Q: What is the target, and where does the binder sit?

A: It is a glutathione S-transferase from the NPAAA clade. The site is a largely hydrophobic, mostly helical surface with some adjoining loops.

Q: The target sequence is: MEFFLYDGERQERAIKESLETLRVIENQSGLSEKMFISGNTIGLADIALGWVAHILPVMEEIVGVKFITIDAFPNLHSWMKNFLEIPAVKDNLPPHELLVEYYREKRKVFLAMAFHHHHHH

The starting minibinder is: MSKEKKIKKKVRKKLRRIAKRIEKLLDESGDDDDSPLTYRIRELFIEGVDMLLAAGDDLSPDNDKKALKMLEFIEFVLETVEKEKKEKKKK

Backbone model:
């Protein structure tokens, strides 16, 4: 998910890599037959990818891209909805608009760090 | 140290500890599964942890308290996963 950390050509490559990774998860997770990646209840894979469910939509809005649509990724789209409706998750997430404001500011820092790294060596 | 700084330090410490537990369990799952799925899940997880650790320093105390409750929930899920793994070894 480096598409959030960079711009320009590196961002374009990161978008392609992110789509490839999401496609593997969409096709191989078995989510067409399950509510969660781990089955009928959440498990290791679900908590490992939980940040995707609540942070990826924020990152998409800030960058102006859309990866997870019902047309392109129907199983992941459903999984994200199911994950976010878990009571312990739903009750403890900051509002979406607060996350957008927060990560928009943090992206400025990430882009500045990428500029310095590019000019090293 | 201010109350806000203590809460942020607690959140970061707990996140790092939980992240190590999850990574260990994902590595063990990769030994049992030769598909690219487990590899891609682990890869995304590491990216997410690095981003969260870089981004989380400036949250308000109320947001940090919610983050702690989220991490406690994740620990509960991990305890269940670890228990189920022990039960499988007995079989």

How do they meet?

A: The binder's second helix runs across the site, with its L44 against target M1, T21, L49 and W51. Its first and third helices meet around target L44 and I47. All structures and outcomes here come from computation rather than measurement.

Q: Changes always refer to the binder, and each variant is compared with the incumbent, the best design so far. What do E47D, A54V, D57L and K66L do?

A: They are predicted to destabilize the complex greatly, leaving no reliable binding mode. Originally, binder E47 hydrogen-bonds to the target M1 backbone, while A54 and K66 touch target F110 and N92. Shorter aspartate or bulkier valine may fit poorly.

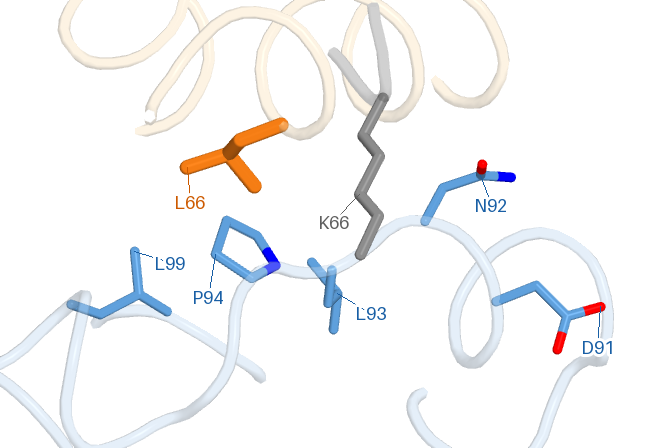
K66L overlaid on the earlier pose near target N92 and P94, with the old side chain gray, the new orange and target residues blue. Here and below, any dashes link polar atoms that lie close in one sampled model; the text follows the consensus of the predictions, so the two can differ.

Q: What about S35E, L37R and L44I?

A: This variant comes out far behind in the prediction, with no dependable placement. Arginine puts charge where leucine met target I25, Q28 and S29, and isoleucine's branching near the backbone may not suit the pocket by target W51.

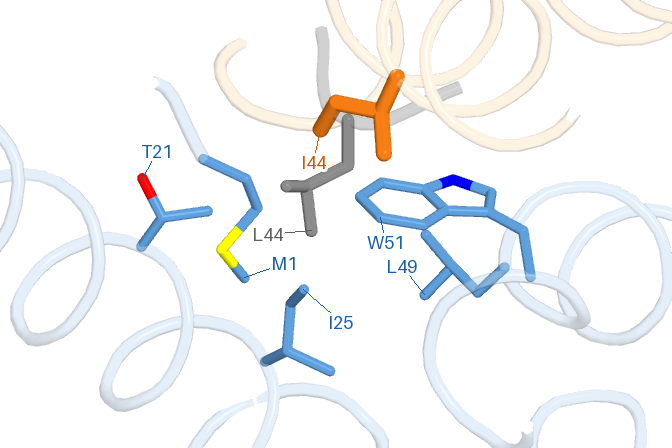
L44I overlaid on the earlier pose, beside target M1, L49 and W51.

Q: And L26I, L44I, E47D and D58E?

A: A much weaker binder is expected, its position uncertain. The chemistry is conserved, but shapes change at established contacts, including binder D58's salt bridge to target K106. Geometry may matter as much as chemical class.

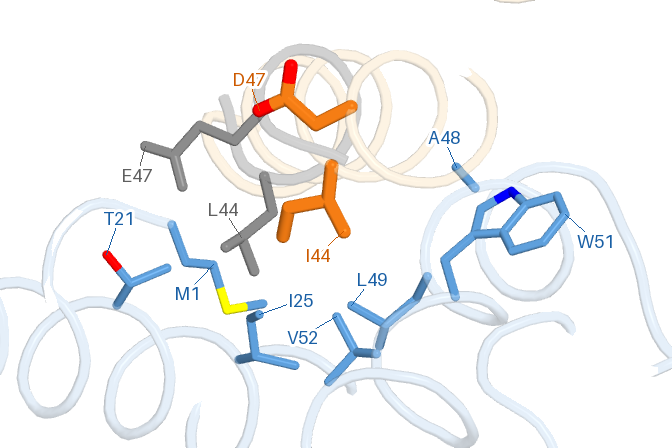
L44I and E47D near target M1, T21 and W51.

Q: How do L26A, S29D, F45M and E47D fare?

A: The prediction puts them far behind, without a settled pose. Binder L26 and F45 cover target L44 and A48, so smaller replacements may remove useful hydrophobic contact.

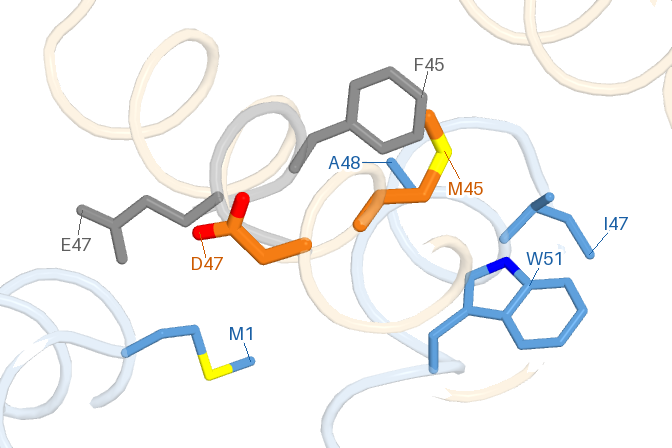
F45M and E47D near target M1, A48 and W51.

Q: What happens with S35I, L37I and L59M?

A: The variant comes out about level in the prediction, so the incumbent stays. Binder I37 keeps target Q28 and S29 but loses I25, while M59 reaches target P94 and I35 makes no lasting contact. Gains and losses may cancel.

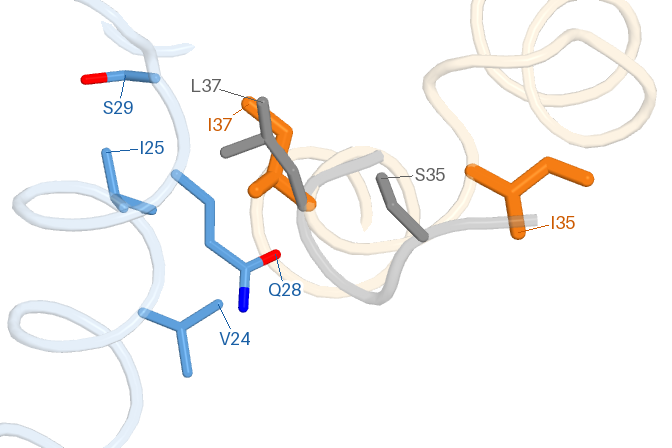
L37I and S35I near target I25, Q28 and S29.

Q: What about P36Q, I41W and L59F?

A: They are predicted to destabilize the complex severely, and no clear pose emerges. Binder I41 rests against target A45 and L49, where tryptophan may be too large. The other positions only graze the target.

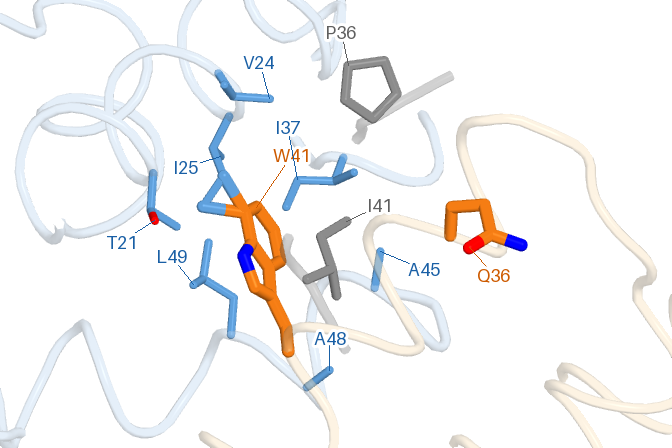
I41W and P36Q near target V24, A45 and L49.

Q: And E43K, L44R and K66Q?

A: This is expected to be a far weaker binder, with no trustworthy pose. Arginine replaces the leucine nestled against target L49 and W51, and burying charge there is probably costly.

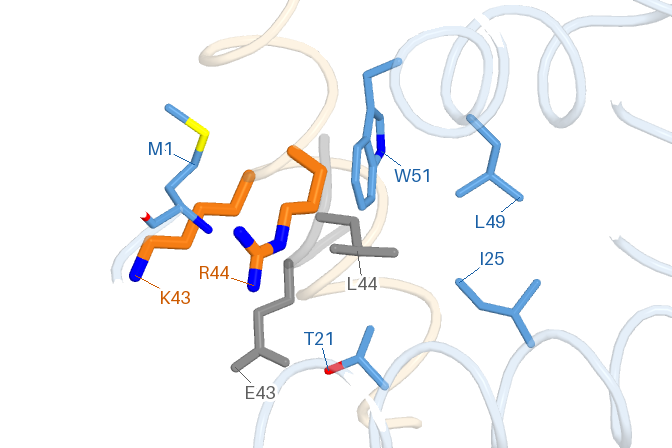
L44R and E43K near target T21, L49 and W51.

Q: How do P36L, E47Q, L59K and K66Y compare?

A: They come out far behind in the prediction. Binder Q47 keeps the hydrogen bond to target M1, L36 meets target V24, and Y66 adds target H54, L93 and P94. Binder K59 makes no lasting contact and V81 loses target L44, but the contacts don't explain so large a drop.

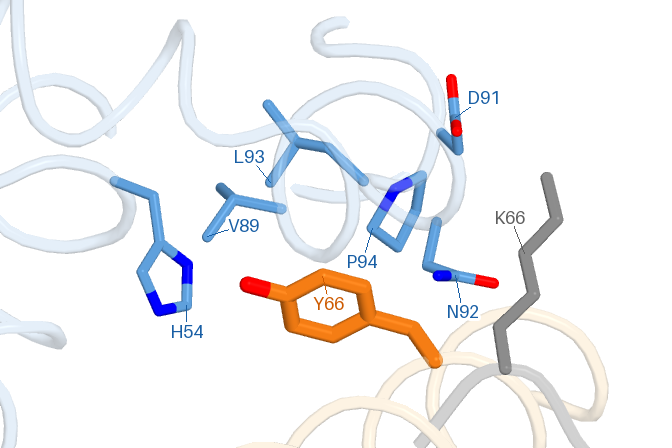
K66Y beside target H54, N92, L93 and P94.

Q: What do I22K, L44E and N63Q do?

A: A large destabilization is predicted, with the binder's placement unresolved. Charges replace hydrophobic side chains facing target I47 and W51, probably giving up water without finding partners.

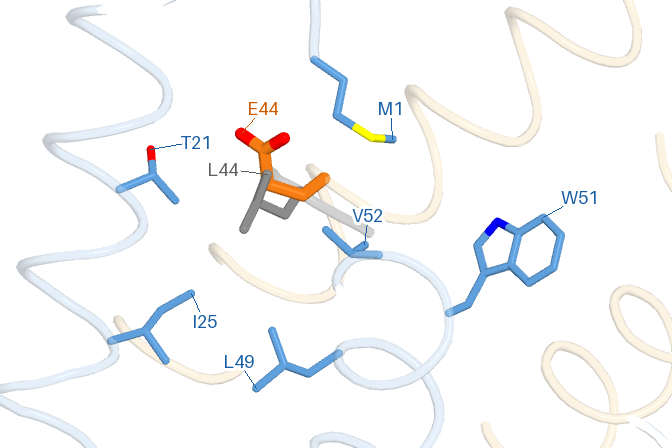
L44E among target M1, T21, L49 and W51.

Q: And N63D, L78F and V81L?

A: The expected result is a much weaker binder without a reliable pose. Binder L78 touches target I47, and V81 touches target G43 and L44. Enlarging both may crowd the third helix away.

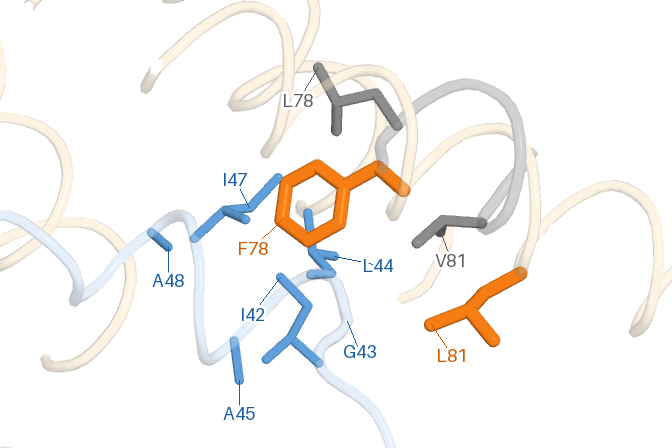
V81L and L78F overlaid on the earlier pose, near target G43, L44 and I47.

Q: What about L26Q, P36K, I41F and F73V?

A: These fall far behind in the prediction, with no convincing pose. Valine probably cannot span target I42, I86, A88 and V89 as binder F73 does, while position 41 again takes a bulky ring.

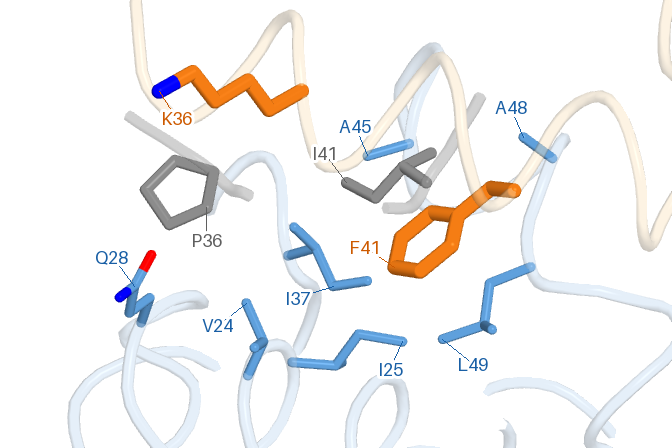
I41F and P36K near target Q28, A45 and L49.

Q: How do L25I, L37E and V77M fare?

A: They are predicted to destabilize the complex sharply, leaving the pose uncertain. Glutamate brings charge toward target I25, and methionine may overfill valine's place against target I42, G43 and I47.

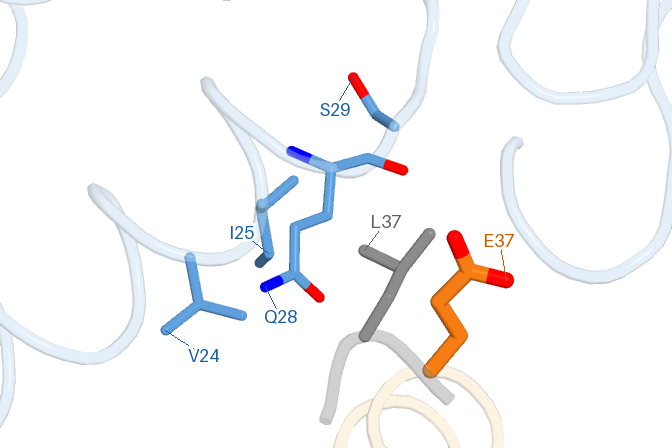
L37E beside target V24, I25, Q28 and S29.

Q: What happens with D32Y, E47F, L59M and M70L?

A: This variant is expected to be a stronger binder and becomes the incumbent, carrying all four changes forward. Binder F47 trades the hydrogen bond for contact with target M1, E2, L5, W51 and M59. Binder M59 reaches target P94, L70 touches less than methionine did, and Y32 stays off the interface. The ring covering a hydrophobic patch is a plausible cause, though not an isolated one.

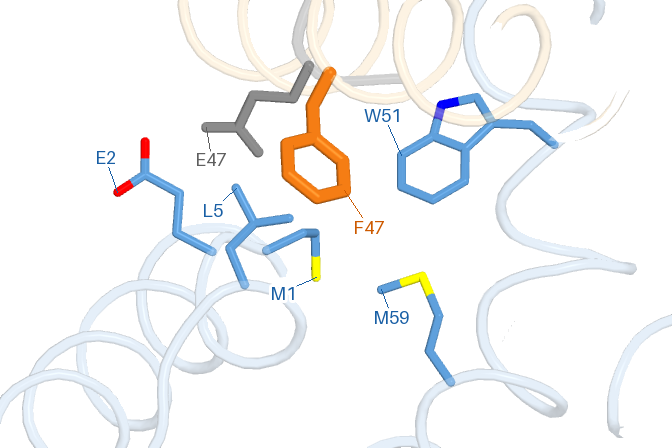
E47F among target M1, E2, L5, W51 and M59.

Q: And L37S, F45W, D57W and L78I?

A: The prediction places them behind the incumbent. Binder S37 loses target I25, I78 only brushes target I47, and D58's salt bridge to target K106 disappears. The tryptophans add little contact, so their bulk seemingly fails to compensate.

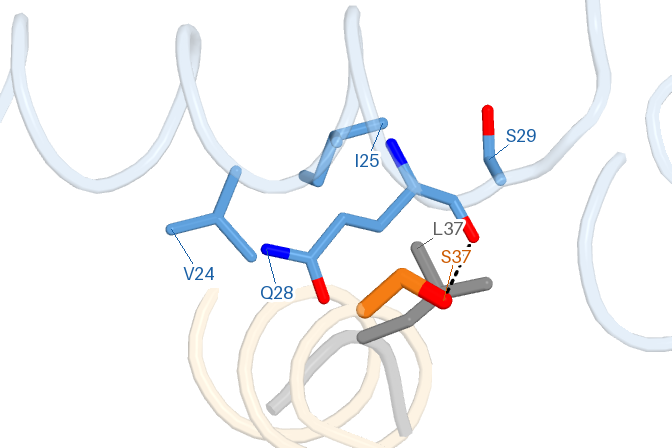
L37S near target I25, Q28 and S29.

Q: What about Y32R, D34N and N63Q?

A: They are predicted to stabilize the complex, and all three enter the incumbent. Binder Q63 settles against target P94 and L98, which the shorter asparagine only skimmed. Positions 32 and 34 make no lasting contact but could act through charge. N63Q also appeared in a much poorer variant, so its own share is uncertain.

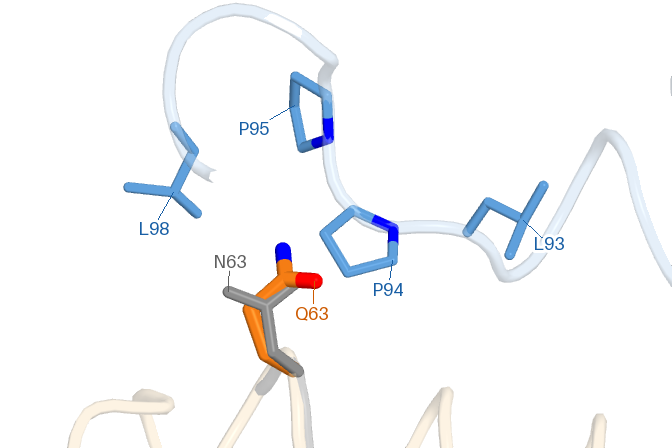
N63Q beside target L93, P94, P95 and L98.

Q: How do E43A, F45M, A54R and M59Y compare?

A: A far weaker binder is expected, lacking a dependable pose. Arginine at position 54 could repel target K106, which alanine's backbone hydrogen-bonds to. Tyrosine may also fit worse than methionine against target P94 and Y102.

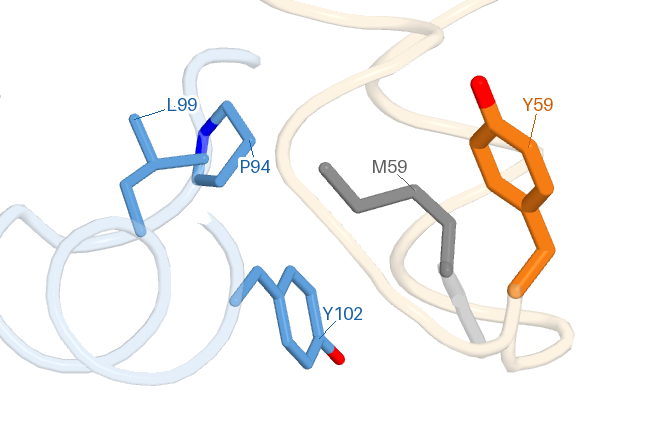
M59Y overlaid on the earlier pose, near target P94, L99 and Y102.

Q: And E43A, L44E and F47Y?

A: This variant comes out far behind in the prediction, with no clear binding mode. Glutamate again puts charge into the hydrophobic pocket by target W51, which obscures any effect of tyrosine's added hydroxyl.

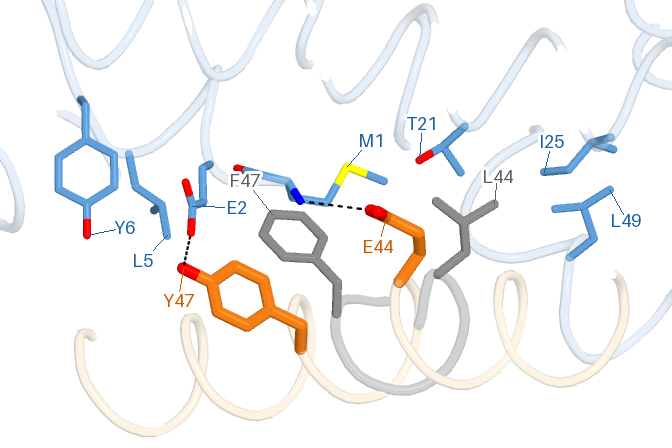
L44E and F47Y near target M1, L5, T21 and L49.

Q: Which design is best overall?

A: The one carrying D32R, D34N, E47F, L59M, N63Q and M70L, which is expected to be a stronger binder than the start.

Its sequence is: MSKEKKIKKKVRKKLRRIAKRIEKLLDESGDRDNSPLTYRIRELFIFGVDMLLAAGDDMSPDQDKKALKLLEFIEFVLETVEKEKKEKKKK

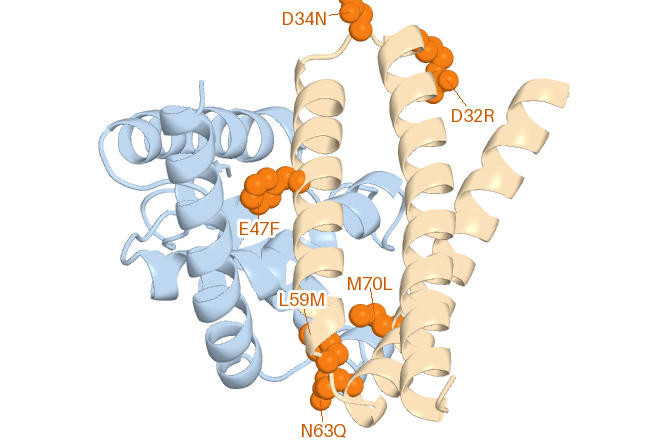
The final complex, with the target pale blue, the binder pale orange and side chains that differ from the start as orange spheres.

Q: What does this target want from a binder?

A: The predictions favor a closely fitted hydrophobic face. On the binder's second helix, that means leucine at 44 and phenylalanine at 47 around target M1 and W51, with aliphatic residues at 37 and 41. Binder M51 meets target Y103 and F110, and D58 pairs with target K106. Binder M59 and Q63 reach target P94, F73 covers target I42 and V89, and aliphatic residues on the outer helices enclose target L44 and I47.

The predictions disfavor variants with charge at binder positions 37 or 44, isoleucine at 44, rings at 41, aspartate at 47, or larger side chains at 77, 78 and 81. Because changes always came in groups, each preference remains an inference.